# Nanobody variants against a Chryseobacterium DUF6876 protein

The target was a DUF6876 domain-containing protein from Chryseobacterium.

Target sequence: MISNKHTKIKNSANDLYDIYTFPDKLYEYKEGHKMTEGINNIAVYENCFWLLDLILNQQDYPGLDCEVQNWELQKIENGLFDLSCSRENKMIIHEVKGLQTGFYFDDFTIMKKGNIFCLPIEKELY

Starting nanobody, numbered sequentially along the chain: QVQLQESGGGLVQAGGSLRLSCTTSGFTLSDYNTSWFRQAPGEEREFVGAISASGDITDYADSVKGRFTISRDNAKNTFYLQMNSLKTEDTAVYYCARFDGERGGPSSWVWGQGTQVTVSS

Modelled complex:
Amino acid sequence: MISNKHTKIKNSANDLYDIYTFPDKLYEYKEGHKMTEGINNIAVYENCFWLLDLILNQQDYPGLDCEVQNWELQKIENGLFDLSCSRENKMIIHEVKGLQTGFYFDDFTIMKKGNIFCLPIEKELY
Amino acid sequence: QVQLQESGGGLVQAGGSLRLSCTTSGFTLSDYNTSWFRQAPGEEREFVGAISASGDITDYADSVKGRFTISRDNAKNTFYLQMNSLKTEDTAVYYCARFDGERGGPSSWVWGQGTQVTVSS
């Protein structure tokens, strides 16, 4: 008997929002930070500015002095997420576990390059 | 009683090499990501490099890539920082650390006491 139960399609926010069809300007955000139009769109439409705020609140922790940060929000179960930051090569250097949020998707990866929030598809533009 | 203790610091000429050791106790080294940080006077601690619990992934700050290598000997409960082609800007107190990702909320690091590395021109 052959089972295909290991094939699970993740509902990733990036699959919907990593669509970049027009050069855009950067939007101002808090604490001297900026965000791309793609980030602004998902933050507005999915009501997830709290995620940007959370990332900013972590910046004083050790290990976050790098220019490029990859932040992944990942569903553990309905309503419960872990947030992790990795350097470019996937070494996790920071986590915020046990976040209670109604975020719709199973995961969402956002990059912070210096003071700019951007989507992974935009990483070479900034 | 988790403990990390650095050794191997000292004075070295620019272009030279040093190997730092971090001897650990109170935990199984292969269960945790471990790292080296450094702190120059008047500066905040900065990331130098890390090795994953599995040992399969290493990562380094851009300023040390190609010059520094982190490695580990689980049988001796010790991990290392090999520092080659040292520059005066590498002068700092070096700290070894273990990732503490077991608590809810933000993670933290468990630190050693630090060892001084001084690179003279």

Every structure and effect on binding described here was computed, so each is a plausible prediction and none is a measurement.

## CDR2 and the target's Met91 loop

The first design carried Ala50Arg in the nanobody's CDR2, and its predicted affinity was far lower than that of the starting sequence, its parent. Ala50 had rested against target Met91, whereas the arginine variant could not be placed on the target with confidence. A long, charged side chain probably did not fit where a methyl group had met a methionine. The parent was kept.

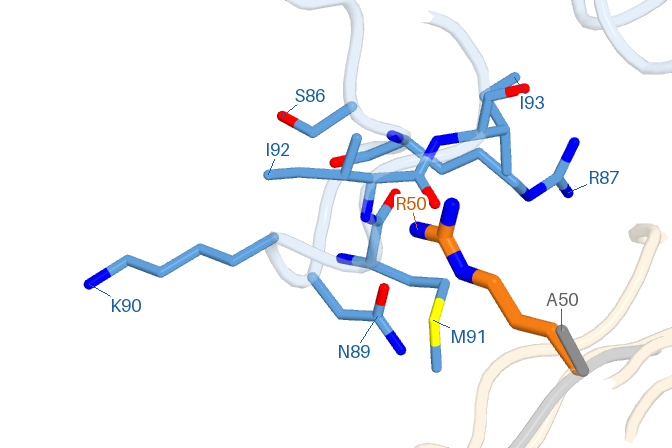
Ala50Arg laid onto the parent's pose near target Arg87, Asn89 and Met91, with the old side chain gray, the new one orange and target residues blue. Here and below, any dashes link polar atoms that lie close in one sampled model; the text follows the consensus of the predictions, so the two can differ.

Ile57Leu in CDR2 was paired with Ser107Gly in CDR3, a combination computed to be strongly unfavorable. In the parent, Ile57 lay against target Met91, while Ser107 hydrogen-bonded to the backbone of target Glu95 through both its main chain and its hydroxyl. No reliable binding mode remained. Glycine removes the hydroxyl and loosens the backbone, and leucine reshapes the hydrophobic contact, so either could have been responsible. Neither was retained.

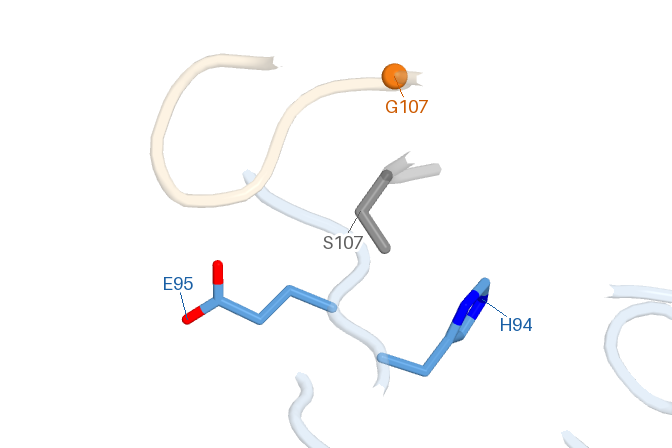
Ser107Gly laid onto the parent's pose, beside target His94 and Glu95.

## CDR3 along the target's strand

Phe99Trp, in CDR3, was expected to reduce affinity and was set aside. Phe99 had lain across Ile93, His94 and Glu95 of a target strand, and with tryptophan the position of the nanobody became uncertain. Aromatic character alone seemed insufficient, perhaps because the larger indole fitted this surface less well than a phenyl ring.

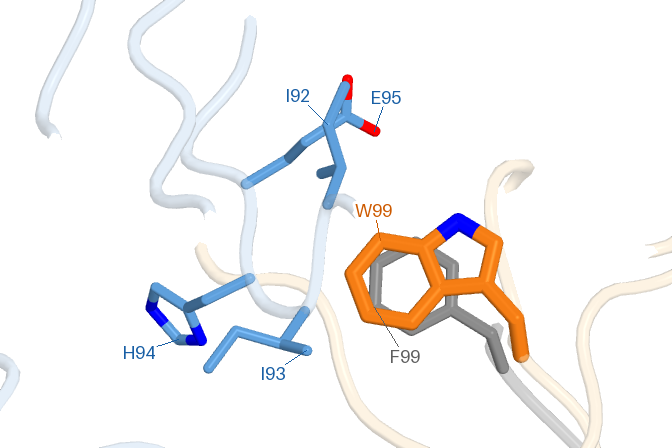
Phe99Trp with target Ile92, Ile93, His94 and Glu95.

Further along CDR3, Gly105Val was predicted to be tolerated, ranking about level with the parent, which stayed in place. Gly105 had made a main-chain hydrogen bond with the backbone of target Lys97, while valine only grazed target Glu95 and Lys97. Apparently neither that bond nor the flexibility of glycine was essential here.

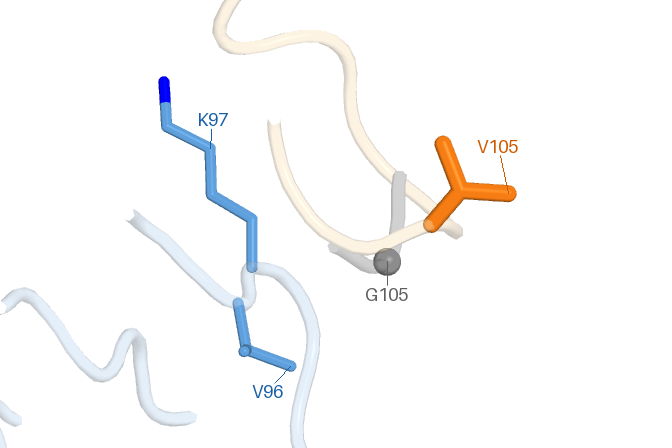
Gly105Val next to target Val96 and Lys97.

The CDR3 pair Phe99Val and Pro106Leu gave a large predicted loss and was dropped. Phe99 had covered the target strand and Pro106 had leaned on target Tyr61, but the double mutant found no convincing orientation. Valine could hardly span the surface that a phenyl ring covers, although this design could not separate that effect from the replacement of the proline.

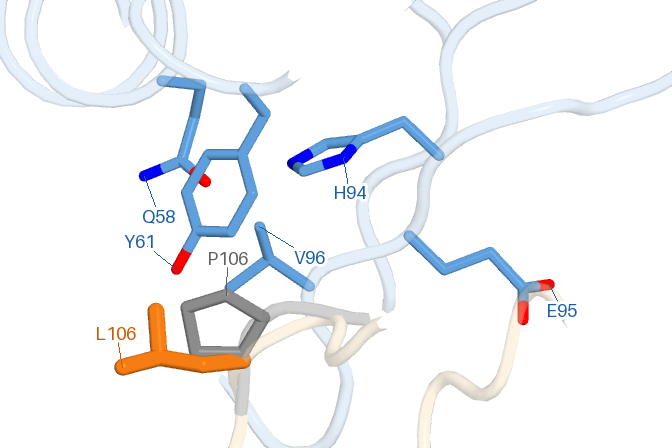
Pro106Leu among target Gln58, Tyr61 and Val96.

Trp109Ile, also in CDR3, was predicted to be severely damaging, leaving the parent unchanged. Trp109 had only brushed target Pro62 and Ile93, yet the isoleucine variant gave no dependable complex. Such light contacts did not explain the size of the effect. The indole may have helped support the conformation of CDR3.

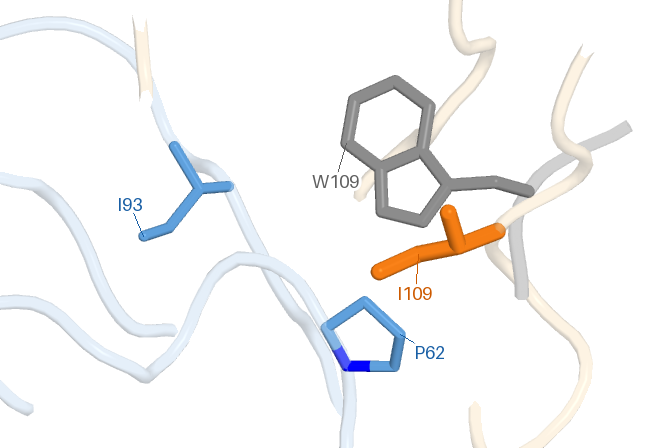
Trp109Ile with target Pro62 and Ile93.

With Gly101Asn in CDR3, predicted affinity was higher, and this design became the parent. Residue 101 made a backbone hydrogen bond to target Lys97 both before and after, so the contacts offered no clear reason. Asparagine may have restrained the loop while presenting a polar group suited to this charged stretch of the target.

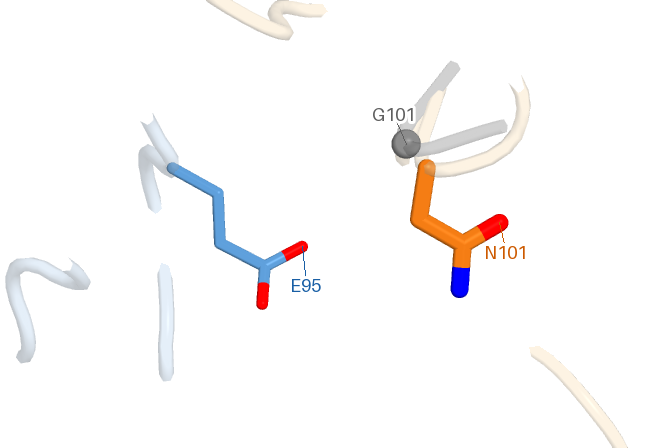
Gly101Asn beside target Glu95.

## The interface edges near target Met91 and Lys97

Ser52Tyr in CDR2 and Arg103Trp in CDR3 were together expected to reduce affinity sharply, and were not carried forward. Ser52 had made only glancing contact with target Met91, as had Arg103 with target Lys97. With both large rings present, the nanobody had no well-defined placement. Crowding near target Met91 was one plausible cause, but neither mutation was tested alone.

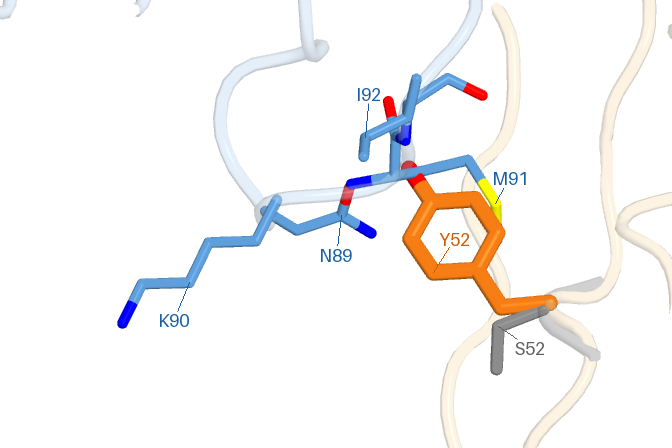
Ser52Tyr laid onto the parent's pose, near target Asn89, Lys90, Met91 and Ile92.

Gly104His in CDR3 was computed to be roughly neutral, so the parent stood. Glycine had scarcely reached target Lys97, whereas histidine settled against target Gly98. The added contact brought no evident benefit, suggesting that this edge had room for a side chain but little to offer it.

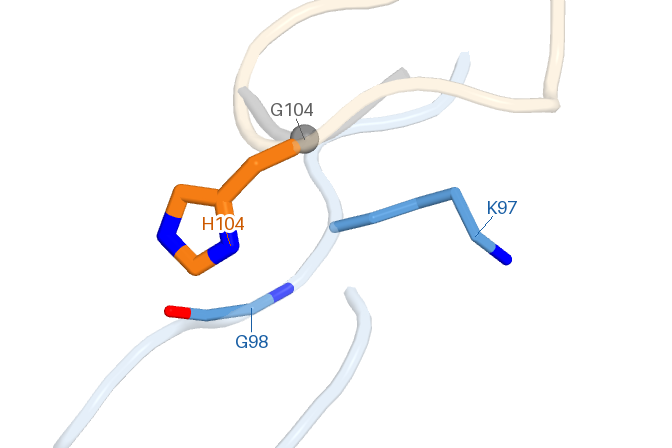
Gly104His with target Lys97 and Gly98.

Combining Asn101Ile and Gly105Ala in CDR3 produced a large predicted loss, and both were discarded. Each original residue had hydrogen-bonded through its backbone to target Lys97, and the variant could not be positioned reliably. Since valine had been tolerated at 105, suspicion fell more on the hydrophobic, β-branched isoleucine at 101. That remained an inference, because the valine had been tried in a different parent.

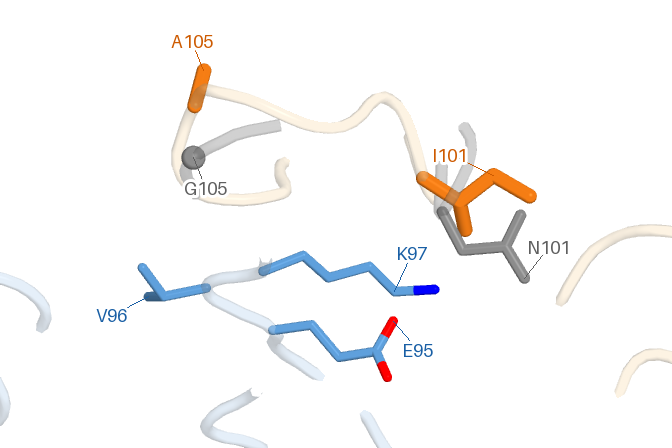
Asn101Ile and Gly105Ala along target Glu95, Val96 and Lys97.

## The surface around target Tyr61 and Glu95

Pro106Ile left predicted affinity essentially unchanged and was not adopted. In this parent Pro106 touched target Tyr61 and Val96, and isoleucine preserved those contacts, while the neighboring binder Ser107 gained a hydrogen bond to target Glu95. The proline ring therefore seemed dispensable, since another compact, uncharged residue could do similar work.

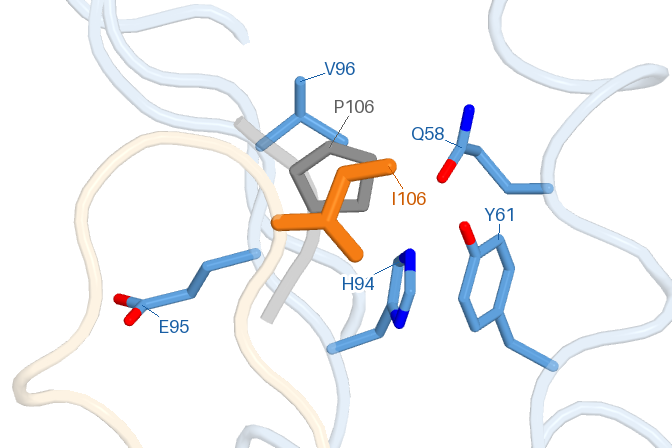
Pro106Ile with target Tyr61, Glu95 and Val96.

Arg103Tyr was predicted to be advantageous and joined Gly101Asn in the new parent. Tyrosine, like arginine, only skimmed target Lys97, and the differences appeared elsewhere. Binder Asp59 gained a hydrogen bond to target Asn89 and contact with target Met91, and binder Trp109 settled onto target Pro62. Meanwhile, binder Thr58 lost its backbone hydrogen bond to target Asn89. Removing a positive charge near a lysine might have helped, but the contacts of residue 103 itself did not account for the result.

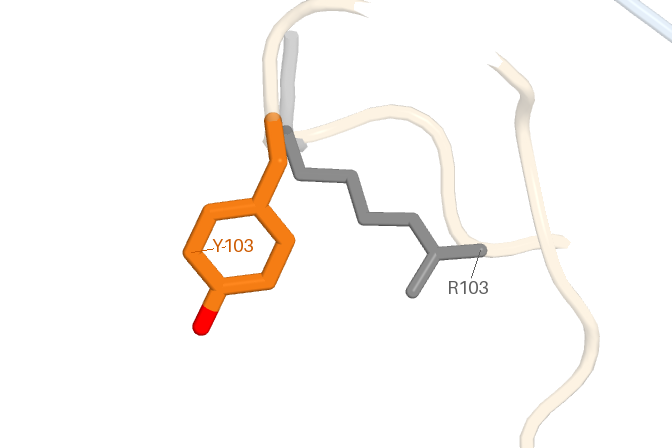
Arg103Tyr, with no target residue close enough to be drawn.

Phe99Asn was computed to be highly unfavorable, so phenylalanine stayed. Its ring had by now spanned target Ile92 through Glu95, whereas asparagine made only marginal contact with Ile92, Ile93 and Glu95. Hydrogen bonds also disappeared from binder Asn33 to the backbone of target Ile92, from binder Asn101 to target Glu95, and from binder Ser107 to target His94. New contacts of binder Asn33 with target Met91 and binder Tyr103 with target Gly98 did not compensate. The phenyl ring probably both covered the strand and held the surrounding polar groups in register.

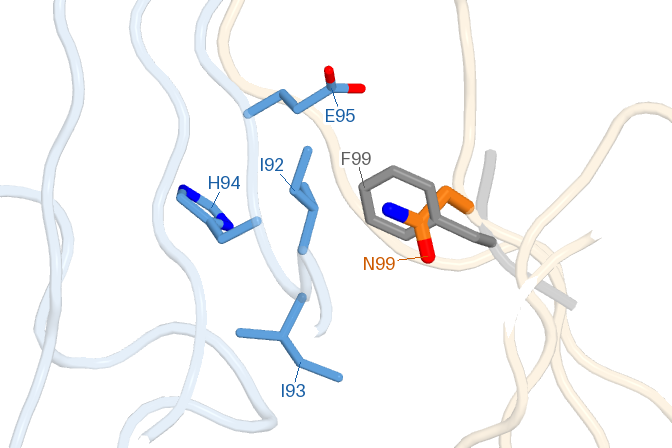
Phe99Asn against target Ile92, Ile93, His94 and Glu95.

Predicted affinity was far lower with Pro106Arg, and the parent was retained. Arginine still lay against target Tyr61, as proline had, but binder Tyr60 lost its backbone hydrogen bond to target Arg87 and binder Asn101 lost its hydrogen bond to target Glu95. Accommodating a long, charged side chain may have shifted the nanobody enough to disturb other parts of the interface.

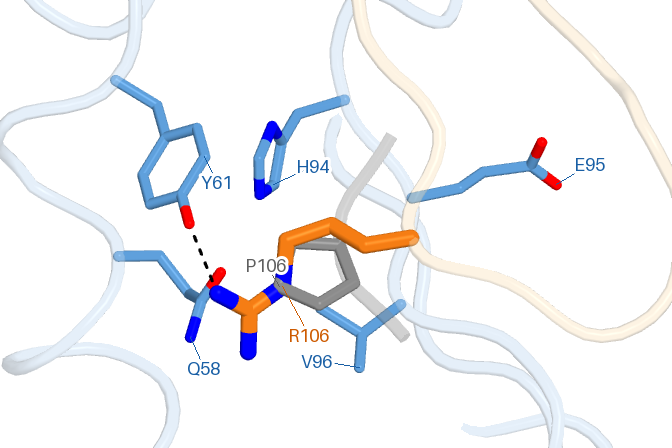
Pro106Arg with target Gln58, Tyr61 and Glu95.

Ser52Asn and Pro106Ser, introduced together, were expected to enhance affinity, and both were kept. Asn52 rested on target Met91, as serine had in this parent. Ser106 maintained the contact with target Tyr61 and added a hydrogen bond to Gln58 in a target helix, while binder Asn101 regained its backbone hydrogen bond to target Lys97. A small hydroxyl-bearing residue seemed well suited to a site beside a glutamine, but the predicted gain could be assigned only to the pair.

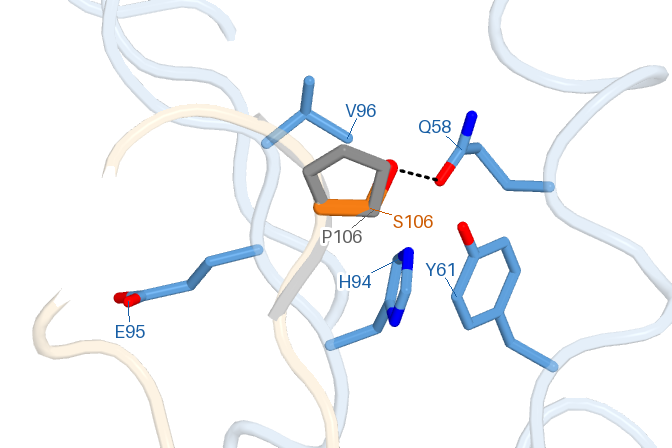
Pro106Ser with target Gln58, Tyr61 and Val96.

## The whole interface

The best design carried Ser52Asn, Gly101Asn, Arg103Tyr and Pro106Ser. Its predicted affinity was far higher than that of the starting nanobody, and its interface was modelled with confidence.

Final sequence: QVQLQESGGGLVQAGGSLRLSCTTSGFTLSDYNTSWFRQAPGEEREFVGAINASGDITDYADSVKGRFTISRDNAKNTFYLQMNSLKTEDTAVYYCARFDNEYGGSSSWVWGQGTQVTVSS

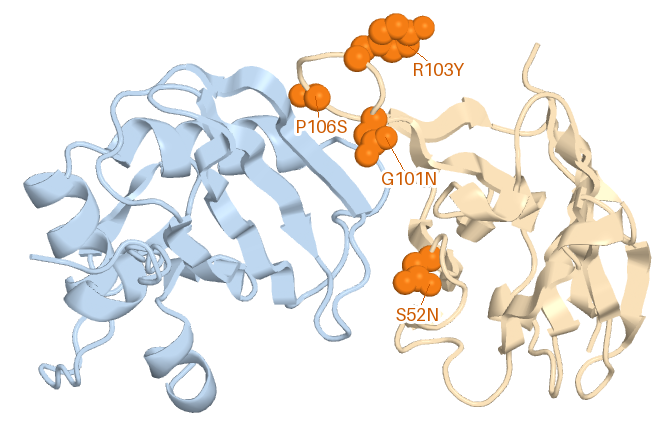
The final complex, with the target pale blue, the nanobody pale orange and the side chains that differ from the start as orange spheres.

The predictions favored a binder that laid CDR3 along the target strand from Ile93 to Lys97. The clearest preference was for phenylalanine at binder position 99, where both a larger ring and a small polar residue fared worse. Around it, binder Ser107 hydrogen-bonded to target His94 and Glu95, binder Asn101 to target Glu95 and Lys97, and binder Asn33 to the backbone of target Ile92. Tryptophan was preferred to isoleucine at binder position 109, and tyrosine to arginine at 103, although direct contacts explained neither preference. Binder position 106 accommodated proline, isoleucine or serine against target Tyr61, with serine also reaching target Gln58.

In CDR2, the favored arrangement surrounded target Met91 with the modestly sized Ala50, Asn52 and Ile57, while binder Asp59 formed a salt bridge with target Arg87 and a hydrogen bond with target Asn89. Framework aromatics completed the modelled site, with Phe37 and Trp111 on target Pro62 and Phe47 on target Arg87. Those aromatics, like binder Asp59 and Asn33, were never varied, so their importance was inferred from contacts alone.

The predictions argued against arginine at binder positions 50 and 106, and against replacing Phe99 or Trp109. Paired mutations raised less certain warnings about leucine at 57 with glycine at 107, tyrosine at 52 with tryptophan at 103, and isoleucine at 101 with alanine at 105. Histidine at 104 and valine at 105 were each tolerated but brought no predicted gain.